# Design review of a minibinder against a Clostridium MazG-domain protein

The starting design was an 84-residue minibinder, modelled with its second and fourth helices against a target helix and the loop that follows it. The target was the NTP pyrophosphohydrolase MazG putative catalytic core domain-containing protein from Clostridium, and the sequence used may represent a single domain.

Target sequence: MKLMVLSHNDNLKQDNNTWSWNDIKEKHQEEAAELIQALTEKDNYQIAEEVLDEIQVCIGILDKLQRDGLNIEQMVLRHNKKLVNRNWKDKGVVNIQWCKNV

Starting binder sequence: GRPVTLEELLEELAKAEDDDEGFEVMANAVVQGGLDQAAIDYLVELAEDAGVDVSPYLSDNVILQYYLVAHADPIFAAYRKRQQ

This is the structural model for those sequences.
Amino acid sequence: MKLMVLSHNDNLKQDNNTWSWNDIKEKHQEEAAELIQALTEKDNYQIAEEVLDEIQVCIGILDKLQRDGLNIEQMVLRHNKKLVNRNWKDKGVVNIQWCKNV
Amino acid sequence: GRPVTLEELLEELAKAEDDDEGFEVMANAVVQGGLDQAAIDYLVELAEDAGVDVSPYLSDNVILQYYLVAHADPIFAAYRKRQQ
Repeated sequence: MKLMVLSHNDNLKQDNNTWSWNDIKEKHQEEAAELIQALTEKDNYQIAEEVLDEIQVCIGILDKLQRDGLNIEQMVLRHNKKLVNRNWKDKGVVNIQWCKNV
Repeated sequence: GRPVTLEELLEELAKAEDDDEGFEVMANAVVQGGLDQAAIDYLVELAEDAGVDVSPYLSDNVILQYYLVAHADPIFAAYRKRQQ
């Protein structure tokens, strides 16, 4: 599964390289509401669209944390350990890899 | 980064005083560029001693290392037991 890391959209006048935590919070609230509505209606196609929009917000958050100096790989390793220590059993992995621009 | 060798891993594990430090040694190695094959094999041995089933991931060394670090507490406990 390959997802884009979004830079900017000139038509929407949105620049994810400079957006604030308040901008991200507002975007999350919007996308969360759309996903809740899709789940309520039980429309699988709309659910897939809205969950991918939420995933894009989460990717934007991780990108900002990384730009702000957080080691995301270290945070993932610690998060997986927490899940195992809470007795979660895995059924596989989703591999997320930041591909540097070439 | 180049992979952390088994010798380097063992040097750092010997300094670890608790479970959090044991985890940090393993996690830092993965973040720095991963573990060499000897280090991976050693941690797999410790995982097996601890009753951790790593067989689903043996074919992918990148994923295997993440899985080993997810089980750092029982792996480090097995390491400590070998040092007694």

All structures were computed, and each swap's effect was inferred from those predictions rather than measured.

On binder helix 2, F23, A27, V30 and V31 covered a stretch of the target made up of E73, Q74, L77, R78 and K81, while E24 made polar contacts with target Q74 and R78. Helix 4 ran alongside, placing Y66 against target E73 and L77, V69 against L77, A70 against N80, H71 against V84, and D73 by K81 and N85. Binder Y57, I63 and Y67 met the target loop at D90 and V93. Each mutant was made from the incumbent, the best design up to that point, and compared with it.

## V69D

Binder V69, on helix 4, rested against target L77. Replacing it with aspartate was disfavored by the calculation, and the starting design remained the incumbent. D69 still lay against the leucine, so the likely cost was chemical: a carboxylate beside a hydrocarbon side chain gives up some of its water and receives no hydrogen bond from that neighbour in return.

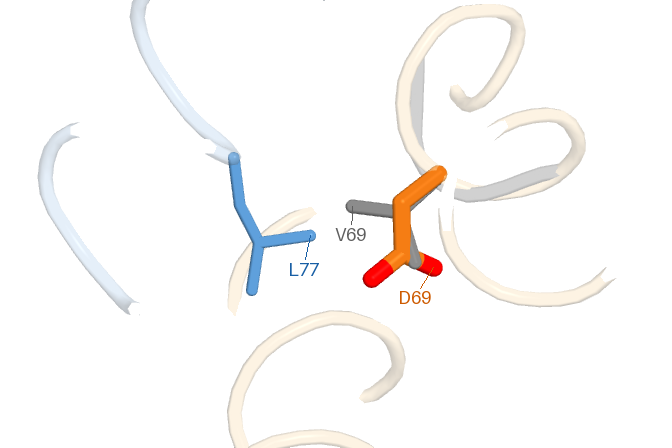
The V69D swap beside target L77, with the old side chain in gray, the new one in orange and the target in blue. These views use one predicted model apiece and draw its polar contacts as dashes; some don't hold up in repeat predictions, and the text doesn't count them.

## H71Y

Farther along helix 4, binder H71 lay against target V84. Tyrosine here was predicted to stabilize the complex, and this mutant became the incumbent. Y71 had the same partner as the histidine. Its larger, more hydrophobic ring probably made a better cover for the valine's methyl groups.

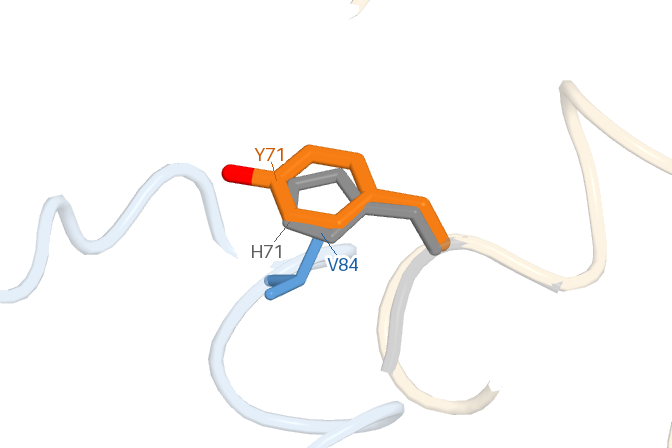
The H71Y swap next to target V84.

## F23D

The ring of binder F23, on helix 2, spanned target L77, R78 and K81. The calculation strongly disfavored aspartate in its place. D23 stayed against K81 and formed a salt bridge with it, but no longer reached L77 or R78, and the incumbent's salt bridge from binder D20 to target R78 also disappeared. Arginine and lysine have long nonpolar stems, and covering these together with the leucine was apparently worth much more than the new charge pair.

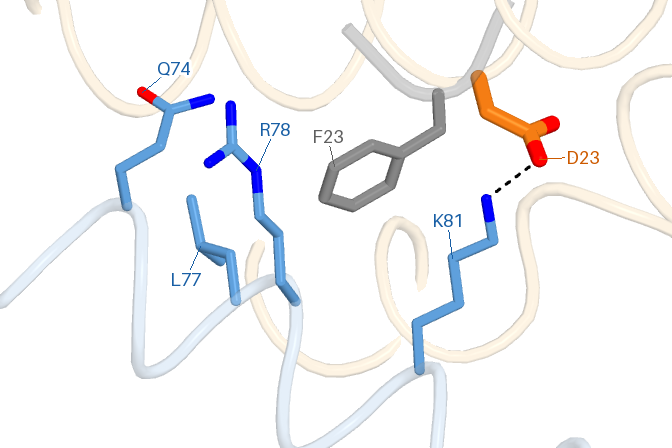
The F23D swap among target Q74, L77, R78 and K81.

## R2P

Binder R2 sat in the N-terminal loop, with no lasting hold on the target. A swap to proline left the predicted stability about the same and was not kept. P2 was equally uninvolved, as might be expected for a position outside the interface. Binder A27, whose contact with target L77 had become faint in the incumbent, settled against it again without evident benefit.

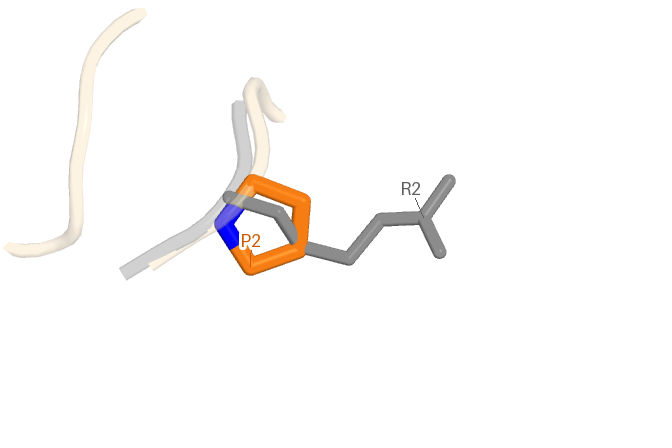
The R2P swap, with no target residue near enough to be drawn.

## E24S

On helix 2, binder E24 hydrogen-bonded to target Q74 and formed a salt bridge with R78. Serine was neither favored nor disfavored by the calculation, so the incumbent stood. S24 gave up both interactions and only grazed R78. Polar contacts that compete with water often yield little net gain, which may be why these could be spared.

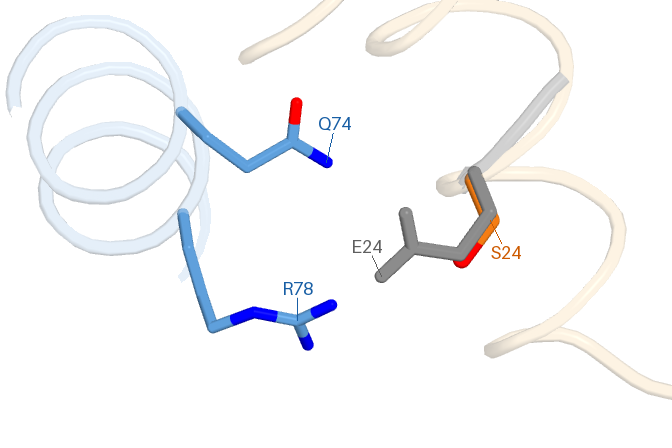
The E24S swap facing target Q74 and R78.

## Y71V

This mutant put valine in place of binder Y71, whose ring covered target V84. It was predicted to destabilize the complex severely, and tyrosine stayed. V71 scarcely reached its partner. Hydrophobic character alone seemed insufficient here: histidine and tyrosine both had the length and flat surface to meet V84, which a short, branched side chain lacked.

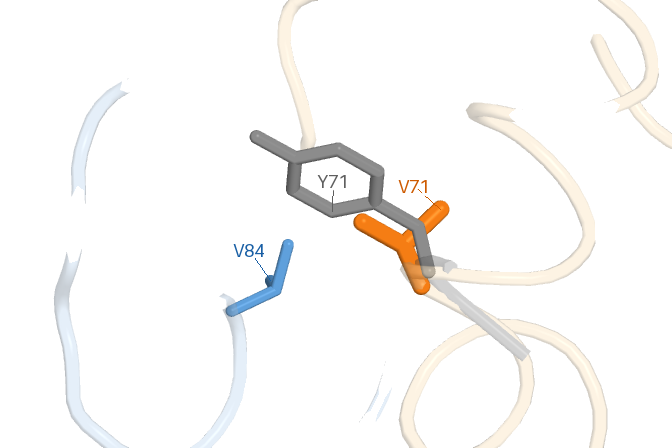
The Y71V swap opposite target V84.

## N28H/Y66G

Binder N28, on helix 2, only brushed target Q74, whereas Y66, on helix 4, lay across target E73 and L77 and hydrogen-bonded to E73. Changing them to histidine and glycine made little difference to the calculation, and neither swap was carried forward.

H28 had no consistent partner, G66 kept just a trace of contact with L77, and binder D20 lost its salt bridge to target R78. The contacts did not explain why so much could be removed at so little cost. Y66 may have contributed less than its size suggested, though compensation between the swaps could not be excluded.

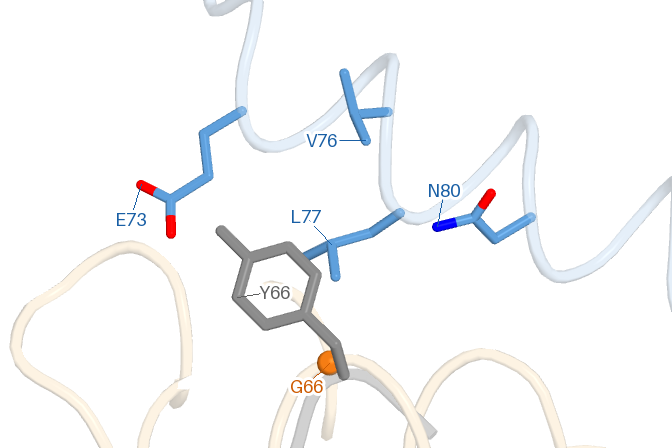
The Y66G swap with target E73, V76, L77 and N80.

## V31I/Y66T

Isoleucine replaced binder V31, which sat on helix 2 against target E73 and Q74, and threonine replaced Y66, the ring over target E73 and L77. The complex was predicted to be about as stable as before, leaving the incumbent in place.

I31 kept the valine's partners and extended to L77, while T66 merely skimmed target N80. Binder E24 lost its hydrogen bond to Q74, and binder V30 came away from L77. Gains and losses may have cancelled, but the result again suggested that the tyrosine at position 66 was dispensable.

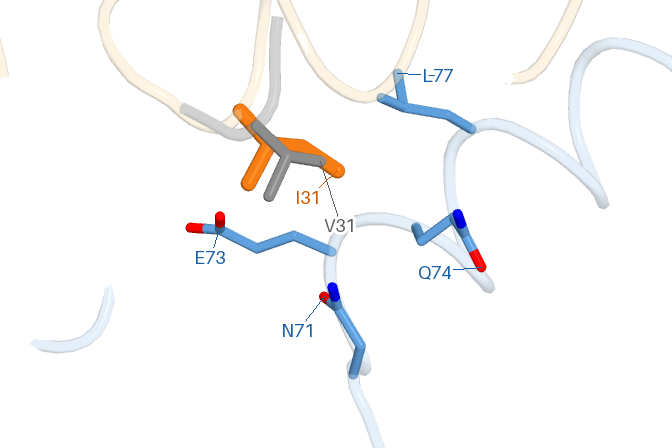
The V31I swap near target N71, E73, Q74 and L77.

## N28Y/Y71K

Binder N28, in faint contact with target Q74, became tyrosine, and binder Y71, against target V84, became lysine. The pair was heavily disfavored by the calculation and was dropped. The binder could not be placed reliably, so no new contacts could be read. Loss of the ring over V84 was a plausible cause given Y71V, but N28Y might also have contributed.

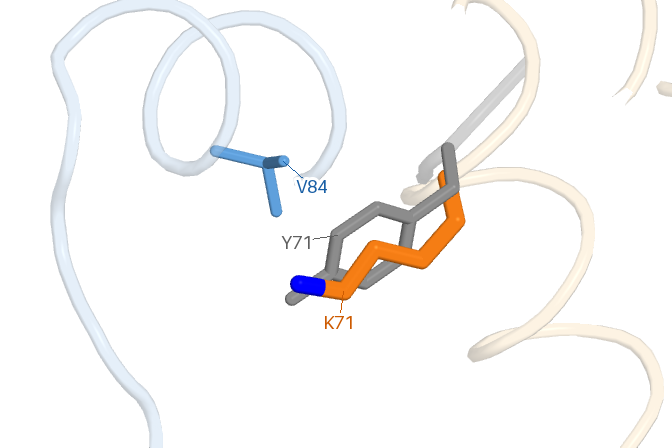
The Y71K swap with target V84.

## F23L

Leucine was tried at binder position 23, where phenylalanine covered target L77, R78 and K81. This swap was predicted to destabilize the complex greatly. L23 held on to R78 and K81 but lost L77. Elsewhere, binder A27 closed in on L77 and the bridge from binder D20 to R78 broke. Both aspartate and leucine had now failed to reach L77 from this position, suggesting that it took the breadth of the aromatic ring to span the patch.

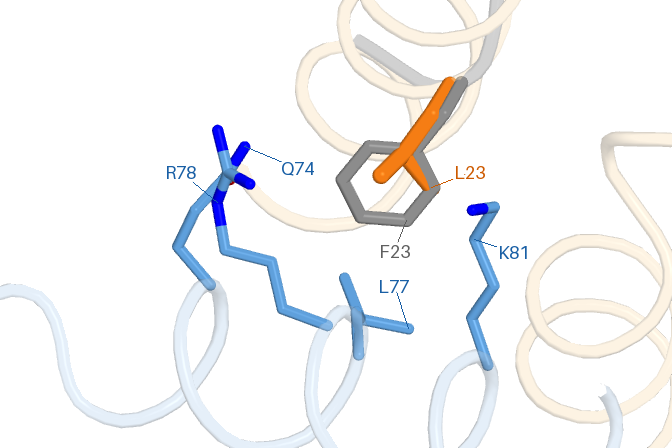
The F23L swap among target Q74, L77, R78 and K81.

## D36E

Binder D36 lay in a loop and had no regular partner on the target. The calculation was indifferent to glutamate there, and the incumbent was retained. E36 did not engage the target either, so lengthening the side chain while keeping its charge presumably changed nothing that the interface depended on.

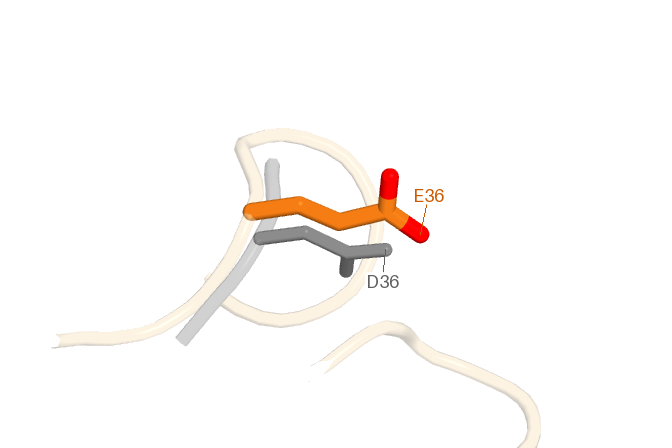
The D36E swap, with no target residue within drawing range.

## A70Q

The methyl group of binder A70, on helix 4, sat against target N80. Glutamine at this position was strongly disfavored by the calculation. No dependable arrangement of the complex emerged, so the reason had to be inferred from the incumbent. An alanine in direct contact implies closely spaced helices, and there was probably no room between them for a much longer side chain.

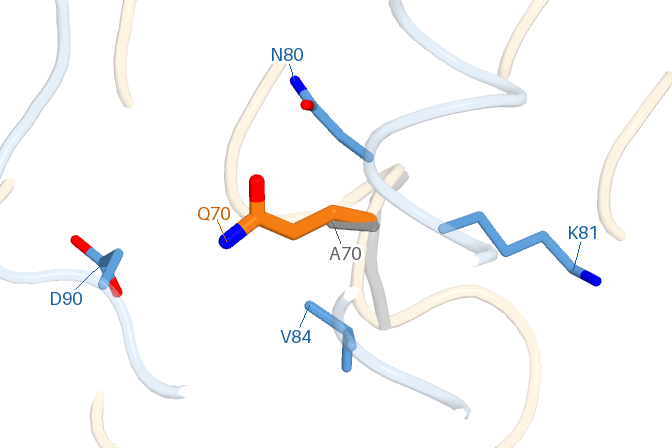
The A70Q swap with target N80, K81, V84 and D90.

## I63V

Binder I63, on helix 4, leaned on V93 in the target loop. Trimming it to valine was predicted to be roughly neutral, and isoleucine was kept. V63 still met V93, and binder A27 made firmer contact with target L77. This site appeared to accept either branched hydrophobic residue.

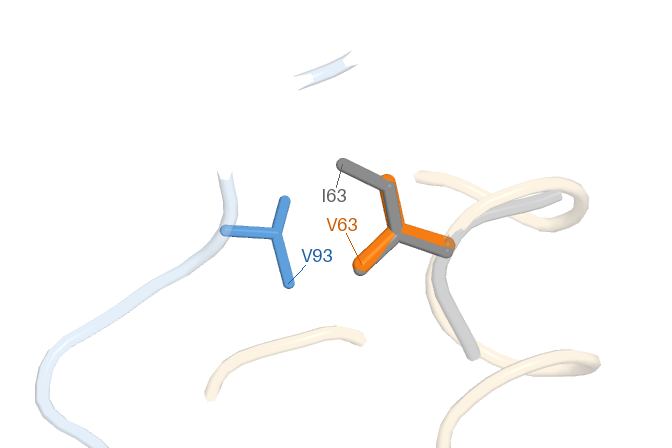
The I63V swap beside target V93.

## D73Q

On helix 4, binder D73 formed a salt bridge with target K81 and a hydrogen bond with N85. The glutamine mutant was predicted to destabilize the complex. Q73 lost both bonds and retained only a glancing contact with N85, while binder D20 switched its salt bridge from target R78 to K81. The longer, neutral amide seemed a poor substitute for a carboxylate placed by both partners, even with D20 now pairing with the lysine.

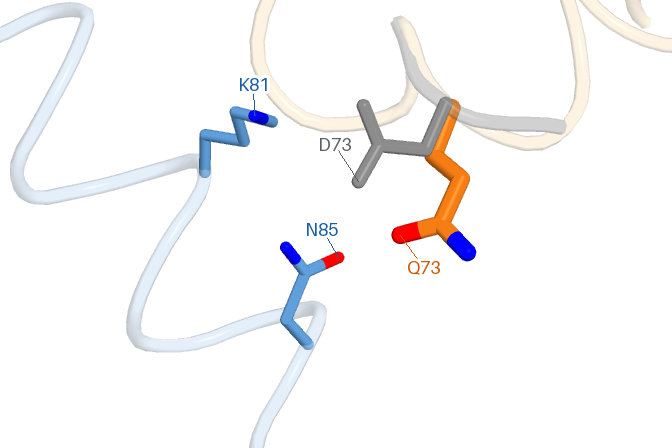
The D73Q swap facing target K81 and N85.

## D73E

Glutamate preserved the charge of binder D73, the partner of target K81 and N85, and added a methylene group. The calculation disfavored it, and aspartate stayed. E73 on the binder kept both the salt bridge and the hydrogen bond and also lay along K81, so the contacts did not account for the result. A longer, more flexible side chain may have paid more to hold the same interactions.

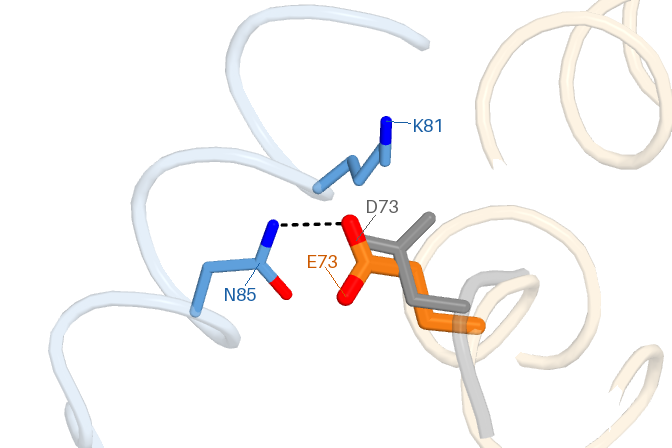
The D73E swap facing target K81 and N85.

## E24R/D73N

This mutant reversed the charge of binder E24, which engaged target Q74 and R78, and neutralized binder D73, which engaged target K81 and N85. Together the swaps were predicted to destabilize the complex, and both were discarded.

R24 brought a positive charge close to R78, N73 was only marginally in touch with K81 and N85, and binder Y66 no longer rested on target E73. Charge repulsion and the lost bonds at binder position 73 were both reasonable explanations, and this mutant could not separate them.

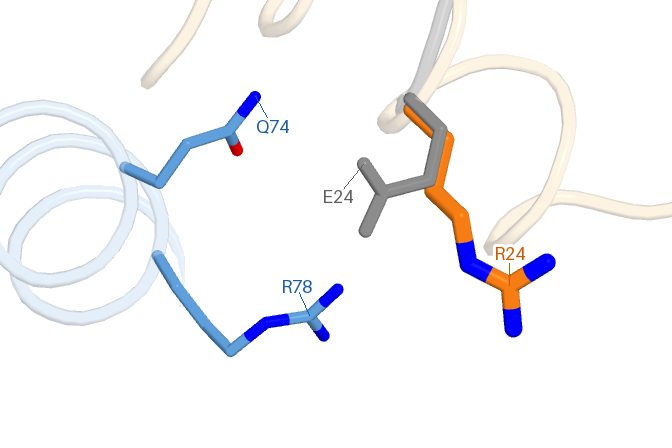
The E24R swap near target Q74 and R78.

## A27M

In the incumbent, binder A27 on helix 2 made only light contact with target Q74 and L77. Methionine was favored by the calculation, giving a new incumbent that carried A27M/H71Y.

M27 stretched across target Q74, L77 and R78. Its flexible, nonpolar side chain probably filled space that alanine had left open over the leucine and the neighbouring stems. The gain came despite the loss of the bridge from binder D20 to R78 and the hydrogen bond from binder E24 to Q74, suggesting that coverage mattered more here than those polar links.

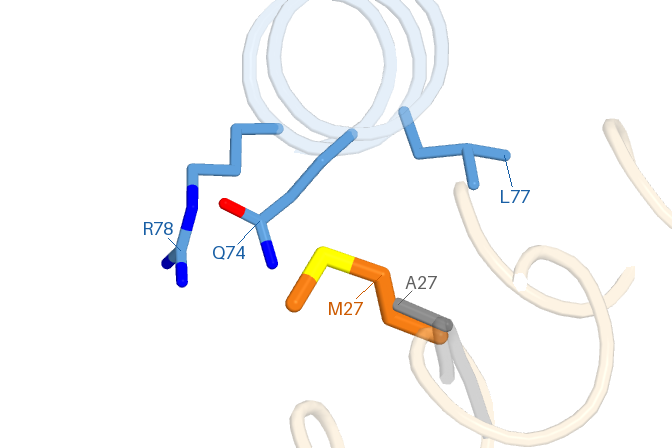
The A27M swap with target Q74, L77 and R78.

## P56R/Y67F

Binder P56, in a loop, had no persistent contact with the target, while Y67, on helix 4, lay against target D90 and hydrogen-bonded to it. Arginine and phenylalanine at these positions were together predicted to stabilize the complex, and both passed into the incumbent.

R56 formed a salt bridge with D90. F67 lacked the hydroxyl for a hydrogen bond but contacted both D90 and target V93, and binder Y57 settled against D90 as well. The aspartate may have gained a better polar partner while the ring gained a hydrophobic one, although neither swap was tested alone and the credit belonged to the pair.

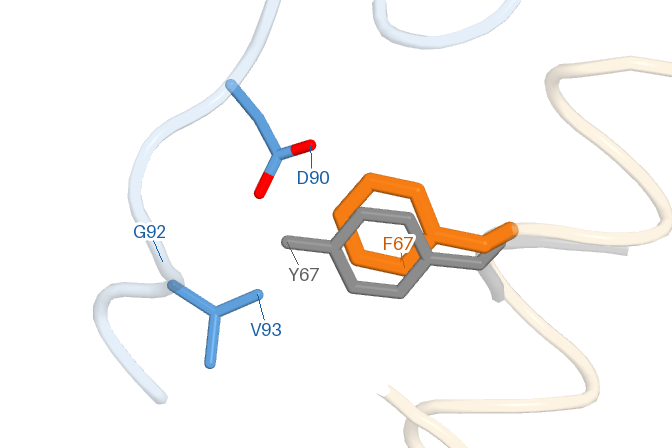
The Y67F swap by target D90, G92 and V93.

## A27M/P56R/Y67F/H71Y

The best design overall combined A27M, P56R, Y67F and H71Y. The calculation strongly favored it over the starting design, and its interface was predicted with confidence.

Final binder sequence: GRPVTLEELLEELAKAEDDDEGFEVMMNAVVQGGLDQAAIDYLVELAEDAGVDVSRYLSDNVILQYFLVAYADPIFAAYRKRQQ

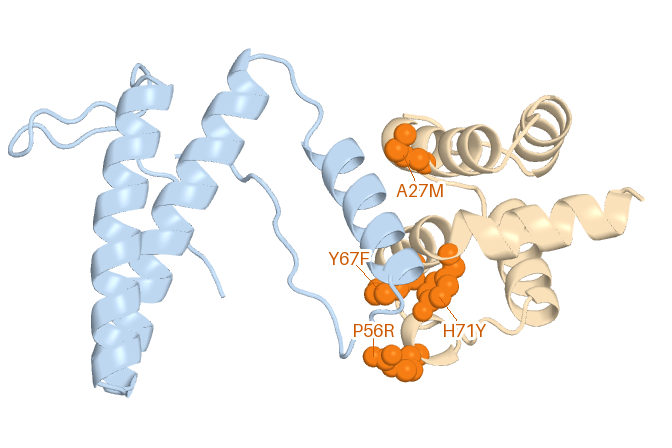
The whole final complex, with the target in pale blue, the binder in pale orange and the side chains that differ from the start as orange spheres.

## What this target wants from a binder

The predictions favored broad nonpolar coverage of target L77 and the stems of Q74, R78 and K81. On the binder, that meant an aromatic ring at position 23, where both aspartate and leucine were very costly, a long hydrophobic residue such as methionine at 27, and valine rather than an acid at 69. Binder V30 and V31 completed this surface.

Farther along the target helix, size and reach appeared decisive. The calculation preferred a small residue at binder position 70, opposite target N80, and a large ring at 71, over target V84, with tyrosine the best of those tried. At binder position 73 it preferred aspartate for target K81 and N85, even over glutamate.

At the target loop, the favored combination was arginine at binder position 56, paired with target D90, and phenylalanine at 67, reaching target V93. Binder Y57 also hydrogen-bonded to D90 but was never varied, and either isoleucine or valine served at 63.

Binder positions 2 and 36 tolerated the swaps tried, 24 accepted serine, and 66 seemed permissive, although it was only changed alongside other swaps. The predictions argued chiefly against removing the rings at binder positions 23 and 71, enlarging 70, altering the aspartate at 73, or placing an acid against target L77.